Target, a bacterial ubiquitin-like domain-containing protein: MENDNGKEKADKDDNKIELEFVTTGGDLTDTFPENQPLHALKRQVMQRLGLDPSQADQFTVLRDGVELDESKKLSELGLTAGTVLFIERREVVKV

Starting binder, a nanobody: EVQLVESGGGLVQAGGSLRLSCVASGIIIEGHPLAWYRQPPGNERDWVATIYRERTFYADSVKGRFTVSRDNAKNTLYLQMNSLEPEDTATYYCWDFRSRIWGQGTLVTVSS

Predicted structure:
Amino acid sequence: MENDNGKEKADKDDNKIELEFVTTGGDLTDTFPENQPLHALKRQVMQRLGLDPSQADQFTVLRDGVELDESKKLSELGLTAGTVLFIERREVVKV
Amino acid sequence: EVQLVESGGGLVQAGGSLRLSCVASGIIIEGHPLAWYRQPPGNERDWVATIYRERTFYADSVKGRFTVSRDNAKNTLYLQMNSLEPEDTATYYCWDFRSRIWGQGTLVTVSS
């Protein structure tokens, strides 16, 4: 009978998904935790690509030209590995 | 210096077709994400289509009718518009994500 310190199984929400973000500051392909809200990832991606994350509210995230709900986790958005997401100023996409 | 110039707009009857061109100068657009937007009279600008590498993306309102493509040798972005409807009437603009440049626009008028 083994009596080791129990190691928790990998968190069931610890899935990651490969995404490509395309912005005016450049492109970023990486894996991202699915359990993180999109608005937080937007800021992270903006900062990594040299955009000012304090201006994040002026930008939206698009899939196929349609704004995504940034309050949702990636897991809630129906994304698949390799999905291309665009980060674009709202006035460019604004109706 | 760096500019995008749209052309190919005009007056066409519903059901007709037009092909728009967007010629870039002062930059090489190969590899750039490029988009078409349109602005209907008196309305805000709407996204139409995007091309990025070999992938194309379309607004639901134009899927199956419009095709975006590029010719890298001519440094040109195209929009083939088929089965045009009066609701497609707008000034069409090309957009380069990397240079953050708009073209000047080309007017498409679709009469019923």

The target site combines hydrophobic strand residues (Val22, Val84, Phe86), acidic residues (Glu20, Asp27, Glu88), a loop around Asp64 and a helical patch at Val92. Numbering runs sequentially along each chain, without an antibody scheme.

All structures and binding changes here come from computational prediction rather than measurement. Each step makes one replacement in the parent, the best binder so far.

## Step 1: Arg98 to Ser

Q: In the binder's CDR3 loop, Arg98 forms a salt bridge with target Asp27, touches Gly26 and hydrogen-bonds to the Thr23 backbone. Does Ser leave binding intact?

A: No, it impairs predicted binding. No reliable pose emerges, probably because short, neutral serine cannot replace the salt bridge. The parent stays.

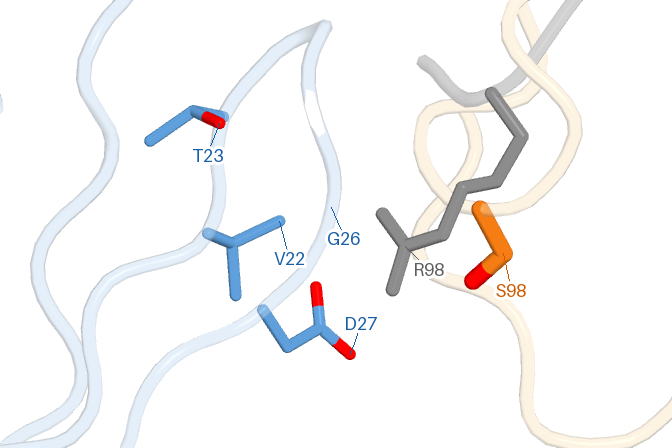
Arg98 to Ser, with the old side chain gray, the new one orange, and target Val22, Thr23, Gly26 and Asp27 blue. Here and below, any dashes link polar atoms that lie close in one sampled model; the text follows the consensus of the predictions, so the two can differ.

## Step 2: Tyr52 to Thr

Q: Tyr52 in CDR2 hydrogen-bonds to target Glu20 and Asp27 and rests against Val22 and Val84. Does Thr reduce the binder's hold?

A: Yes, the modelled hold is reduced, and Tyr52 stays. The pose is uncertain; threonine likely lacks the reach to serve both acids and valines.

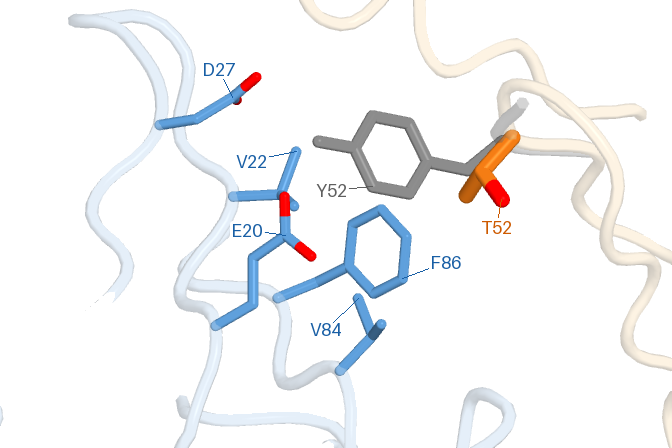
Tyr52 to Thr, laid onto the parent's pose, near target Glu20, Val22, Asp27 and Val84.

## Step 3: Phe57 to Glu

Q: Phe57 in CDR2 lies against target Asp64 and Phe86. Does Glu sacrifice binding strength?

A: No, predicted strength improves, and Glu57 is carried forward. It sits against the like-charged target Asp64, so the benefit may arise elsewhere. Binder Tyr37 and Thr50 gain hydrogen bonds to the target backbone at Gly65 and Asp64, and binder Trp47 reaches target Val66, although binder Pro33 and Trp102 each lose a contact.

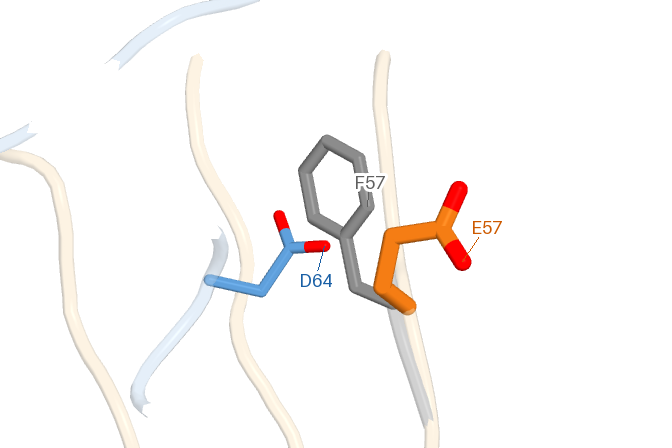
Phe57 to Glu beside target Asp64, with the old binder laid onto the new pose.

## Step 4: Phe97 to Leu

Q: Phe97 in CDR3 presses on target Phe86 and Glu88. Does Leu leave binding intact?

A: No, it severely impairs predicted binding, and Phe97 stays. The variant has no dependable pose, suggesting that target Phe86 favors a flat aromatic partner.

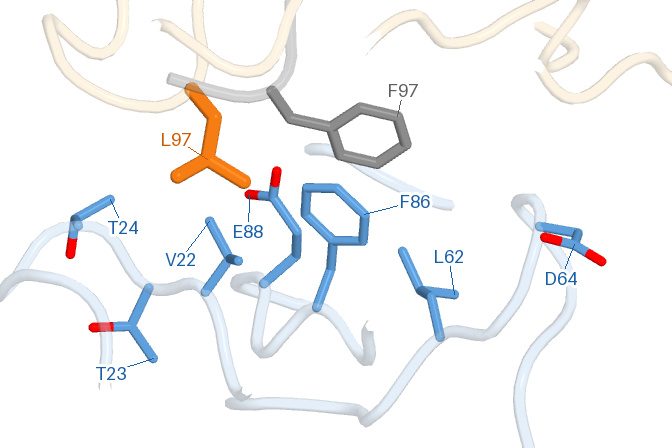
Phe97 to Leu near target Leu62, Asp64, Phe86 and Glu88.

## Step 5: Phe97 to Tyr

Q: Tyr adds a hydroxyl to that same ring against target Phe86 and Glu88. Does it reduce the hold?

A: Yes, the computed hold is reduced, so the parent stands. Tyr97 keeps target Phe86 but leaves Glu88, and binder Tyr37 and Thr50 lose their hydrogen bonds to the target loop, which may explain the cost.

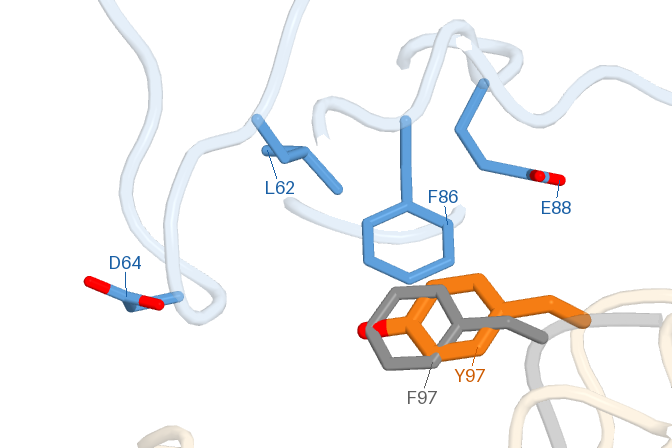
Phe97 to Tyr near target Asp64, Phe86 and Glu88.

## Step 6: Arg98 to Gly

Q: Arg98 still pairs with target Asp27 in this parent. Does Gly sacrifice binding strength?

A: Yes, much of the predicted strength is sacrificed, and Arg98 stays. No clear pose is found. Glycine removes the charge and may also loosen CDR3.

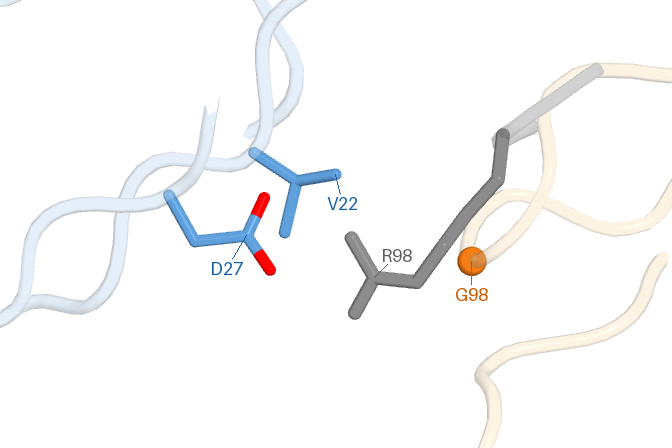
Arg98 to Gly near target Val22 and Asp27.

## Step 7: Phe97 to Ile

Q: Phe97 contacts target Phe86 and Glu88. Does Ile, also hydrophobic, leave binding intact?

A: No, modelled binding is greatly impaired, and the parent stays. The binder cannot be placed reliably. As with leucine, a branched chain seems a poor substitute for a ring.

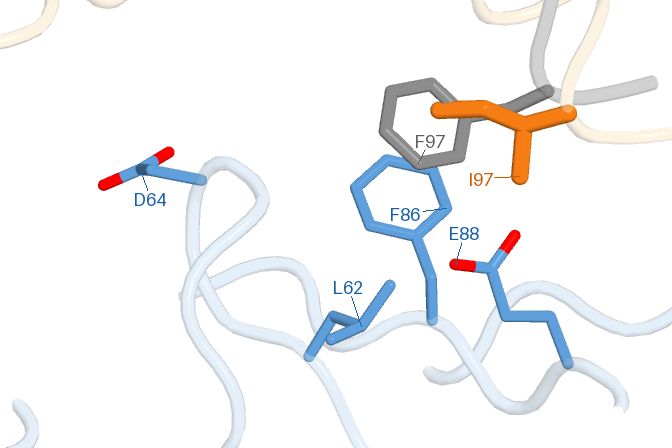
Phe97 to Ile near target Leu62, Phe86 and Glu88.

## Step 8: Arg53 to Asn

Q: Arg53 in CDR2 forms a salt bridge with target Glu20. Does Asn loosen the hold?

A: Yes, the expected hold is reduced, so Arg53 remains. Asn53 finds no lasting partner, and binder Arg45 loses target Val95. The missing charge pair is the likely cause.

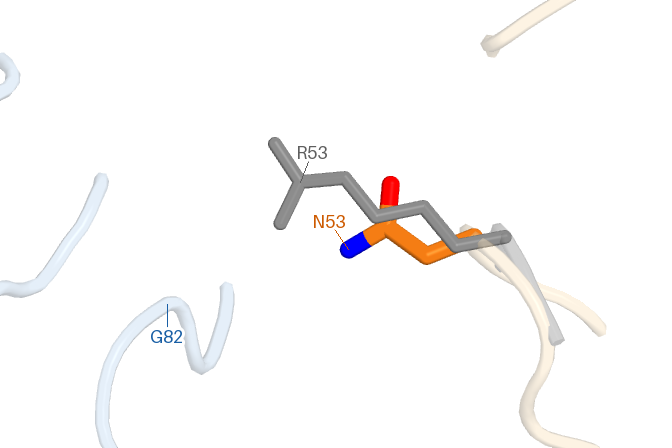
Arg53 to Asn near target Gly82, with the old binder laid onto the new pose.

## Step 9: Thr50 to Glu

Q: Thr50 in CDR2 touches target Asp64 and hydrogen-bonds to its backbone. Does Glu sacrifice binding strength?

A: Yes, predicted strength falls sharply, and Thr50 stays. The pose is unresolved, but a longer, negative side chain plausibly crowds the loop and repels target Asp64.

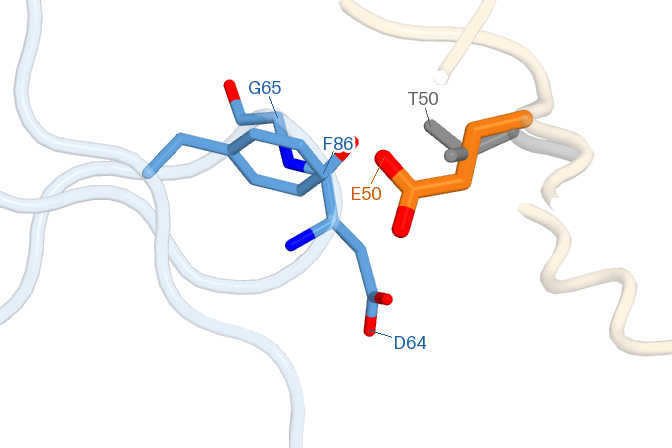
Thr50 to Glu, laid onto the parent's pose, near target Asp64, Gly65 and Phe86.

## Step 10: Arg98 to Ala

Q: Arg98 supplies the positive partner for target Asp27. Does Ala leave binding intact?

A: No, it badly impairs computed binding and is dropped. Again there is no trustworthy pose. Ser, Gly and Ala all lack arginine's charge and reach, pointing to the salt bridge more than to loop flexibility.

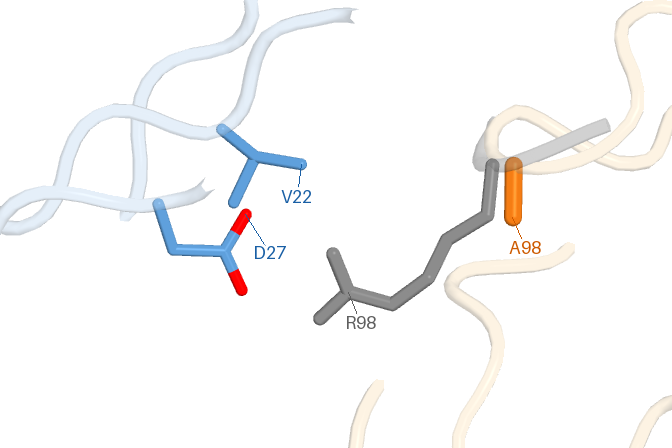
Arg98 to Ala near target Val22 and Asp27.

## Step 11: Arg100 to Trp

Q: Arg100 in CDR3 lies against target Thr24 and forms a salt bridge with Glu88. Does Trp reduce the hold?

A: Yes, the predicted hold is far weaker, and the parent stays. No convincing pose emerges; either the added bulk or the lost charge could be responsible.

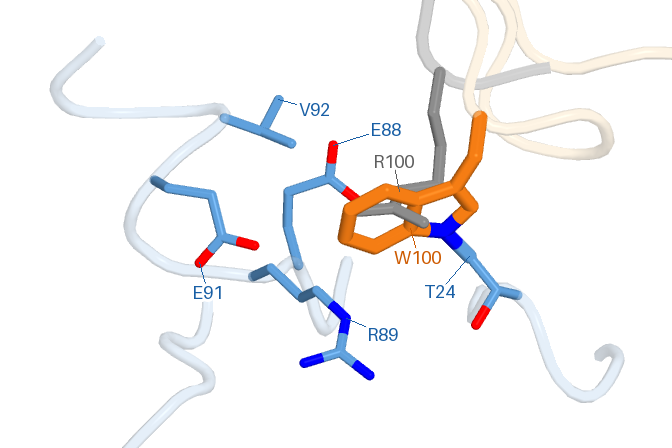
Arg100 to Trp near target Thr24, Glu88 and Val92.

## Step 12: Arg100 to Thr

Q: Does putting the smaller Thr in place of Arg100, against target Thr24 and Glu88, sacrifice binding strength?

A: No, predicted strength improves greatly, and Thr100 joins the parent. It trades those contacts for target Val92, while binder Phe97 leaves target Glu88. The salt bridge thus appears dispensable, and tryptophan's problem was probably size.

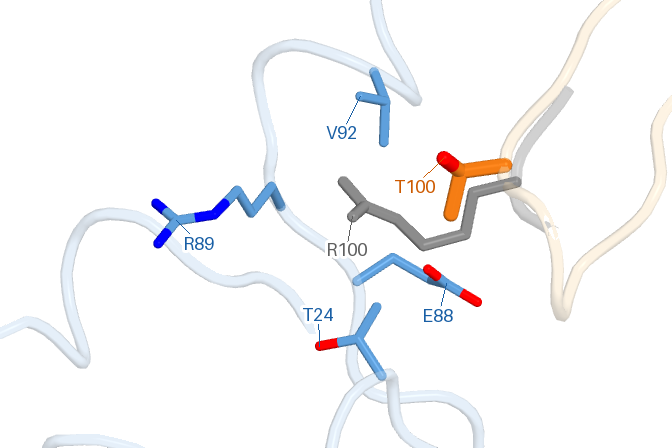
Arg100 to Thr near target Thr24, Glu88 and Val92.

## Step 13: Phe97 to Leu

Q: With Thr100 present, Phe97 rests only on target Phe86. Does Leu now leave binding intact?

A: No, it impairs modelled binding, and Phe97 stays. Leu97 still touches target Phe86, but presumably matches its flat face less well than a ring does.

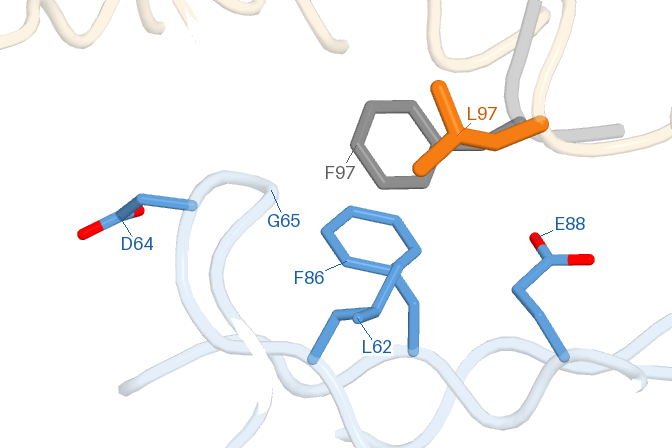
Phe97 to Leu near target Asp64, Gly65 and Phe86.

## Step 14: Glu57 to Tyr

Q: Glu57 sits against target Asp64, acid beside acid. Does Tyr reduce the hold?

A: Yes, the computed hold is greatly reduced, so Glu57 remains. Tyr57 meets target Phe86 and the pose shifts. Several starting contacts return, while binder Pro33 leaves target Phe86 and binder Tyr37 loses target Gly65. A ring at 57, whether Phe or Tyr, may draw the binder into a poorer position.

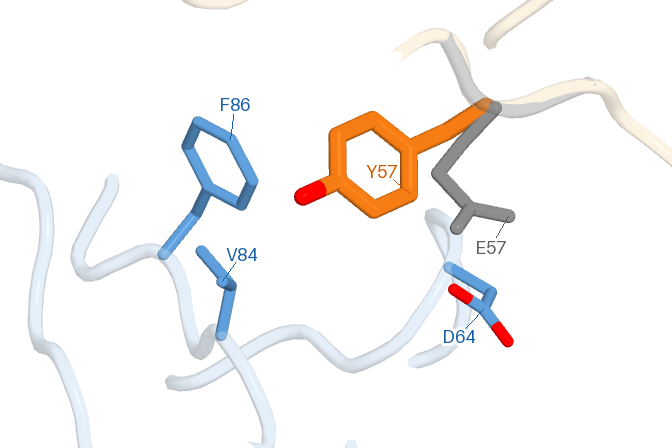
Glu57 to Tyr near target Asp64, Val84 and Phe86, with the old binder laid onto the new pose.

## Step 15: Thr100 to Ile

Q: Thr100 touches target Val92. Does the more hydrophobic Ile sacrifice binding strength?

A: Yes, predicted strength is sacrificed, and Thr100 stays. Ile100 reaches both target Thr24 and Val92, so the contacts do not explain the loss. A smaller, polar residue may fit better.

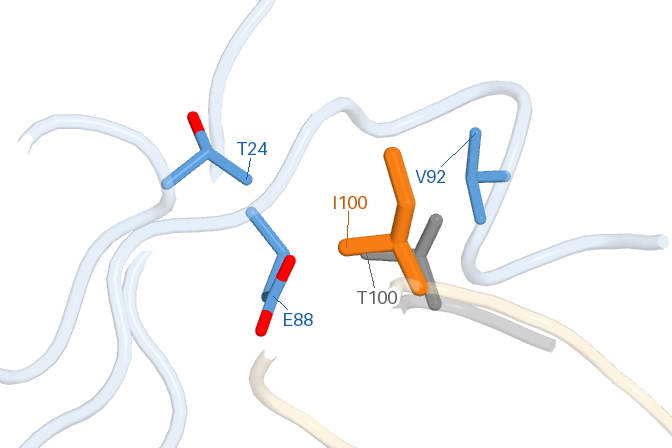
Thr100 to Ile near target Thr24, Glu88 and Val92.

## Step 16: Phe97 to Tyr

Q: Phe97 lies against target Phe86. Does Tyr leave binding intact in this parent?

A: Yes, and it improves predicted binding, so Tyr97 is kept. It retains target Phe86, touches Asp64 and hydrogen-bonds to that residue's backbone. Binder Tyr37 and Thr50 lose their hydrogen bonds as in step 5, but here the new bond likely compensates. The two parents differ only at position 100, so tyrosine's benefit depends on that neighbor.

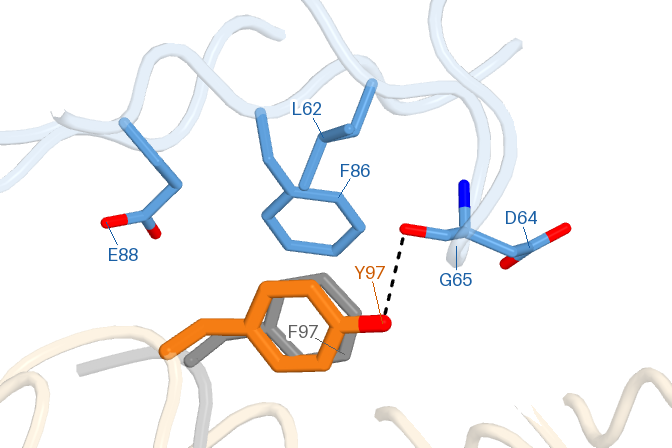
Phe97 to Tyr near target Asp64, Gly65 and Phe86.

The best design overall combines Phe57 to Glu, Arg100 to Thr and Phe97 to Tyr, and is predicted to bind far better than the start, with a confidently modelled interface.

Final binder: EVQLVESGGGLVQAGGSLRLSCVASGIIIEGHPLAWYRQPPGNERDWVATIYRERTEYADSVKGRFTVSRDNAKNTLYLQMNSLEPEDTATYYCWDYRSTIWGQGTLVTVSS

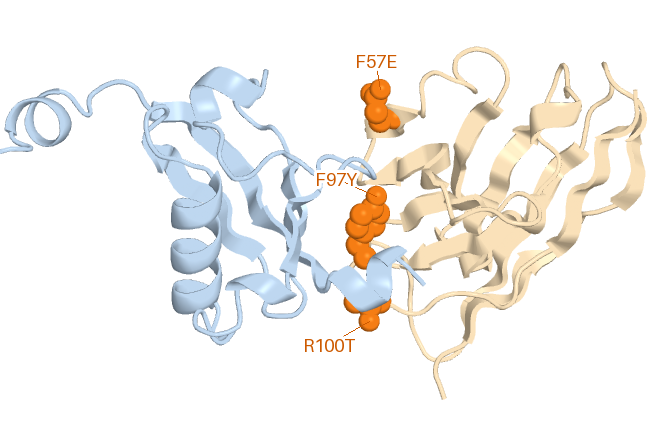
The final complex, target pale blue and binder pale orange, with binder Glu57, Tyr97 and Thr100 as orange spheres.

For this target, the predictions favor long, positive side chains at binder positions 53 and 98, paired with target Glu20 and Asp27, and binder Tyr52 spanning target Glu20, Val22 and Val84. They favor an aromatic ring at binder 97 against target Phe86, preferably Tyr once compact Thr occupies binder 100 beside target Val92. Binder Trp47 covers the target's Asp64 loop and binder Trp95 and Trp102 meet its Val92 region, though none of these is varied.

On the binder, the predictions argue against short neutral residues at 52, 53 or 98, aliphatic residues at 97, bulk at 100 and a ring at 57. Charge alone is a poor guide near target Asp64, where Glu is favored at binder 57 but strongly disfavored in place of binder Thr50.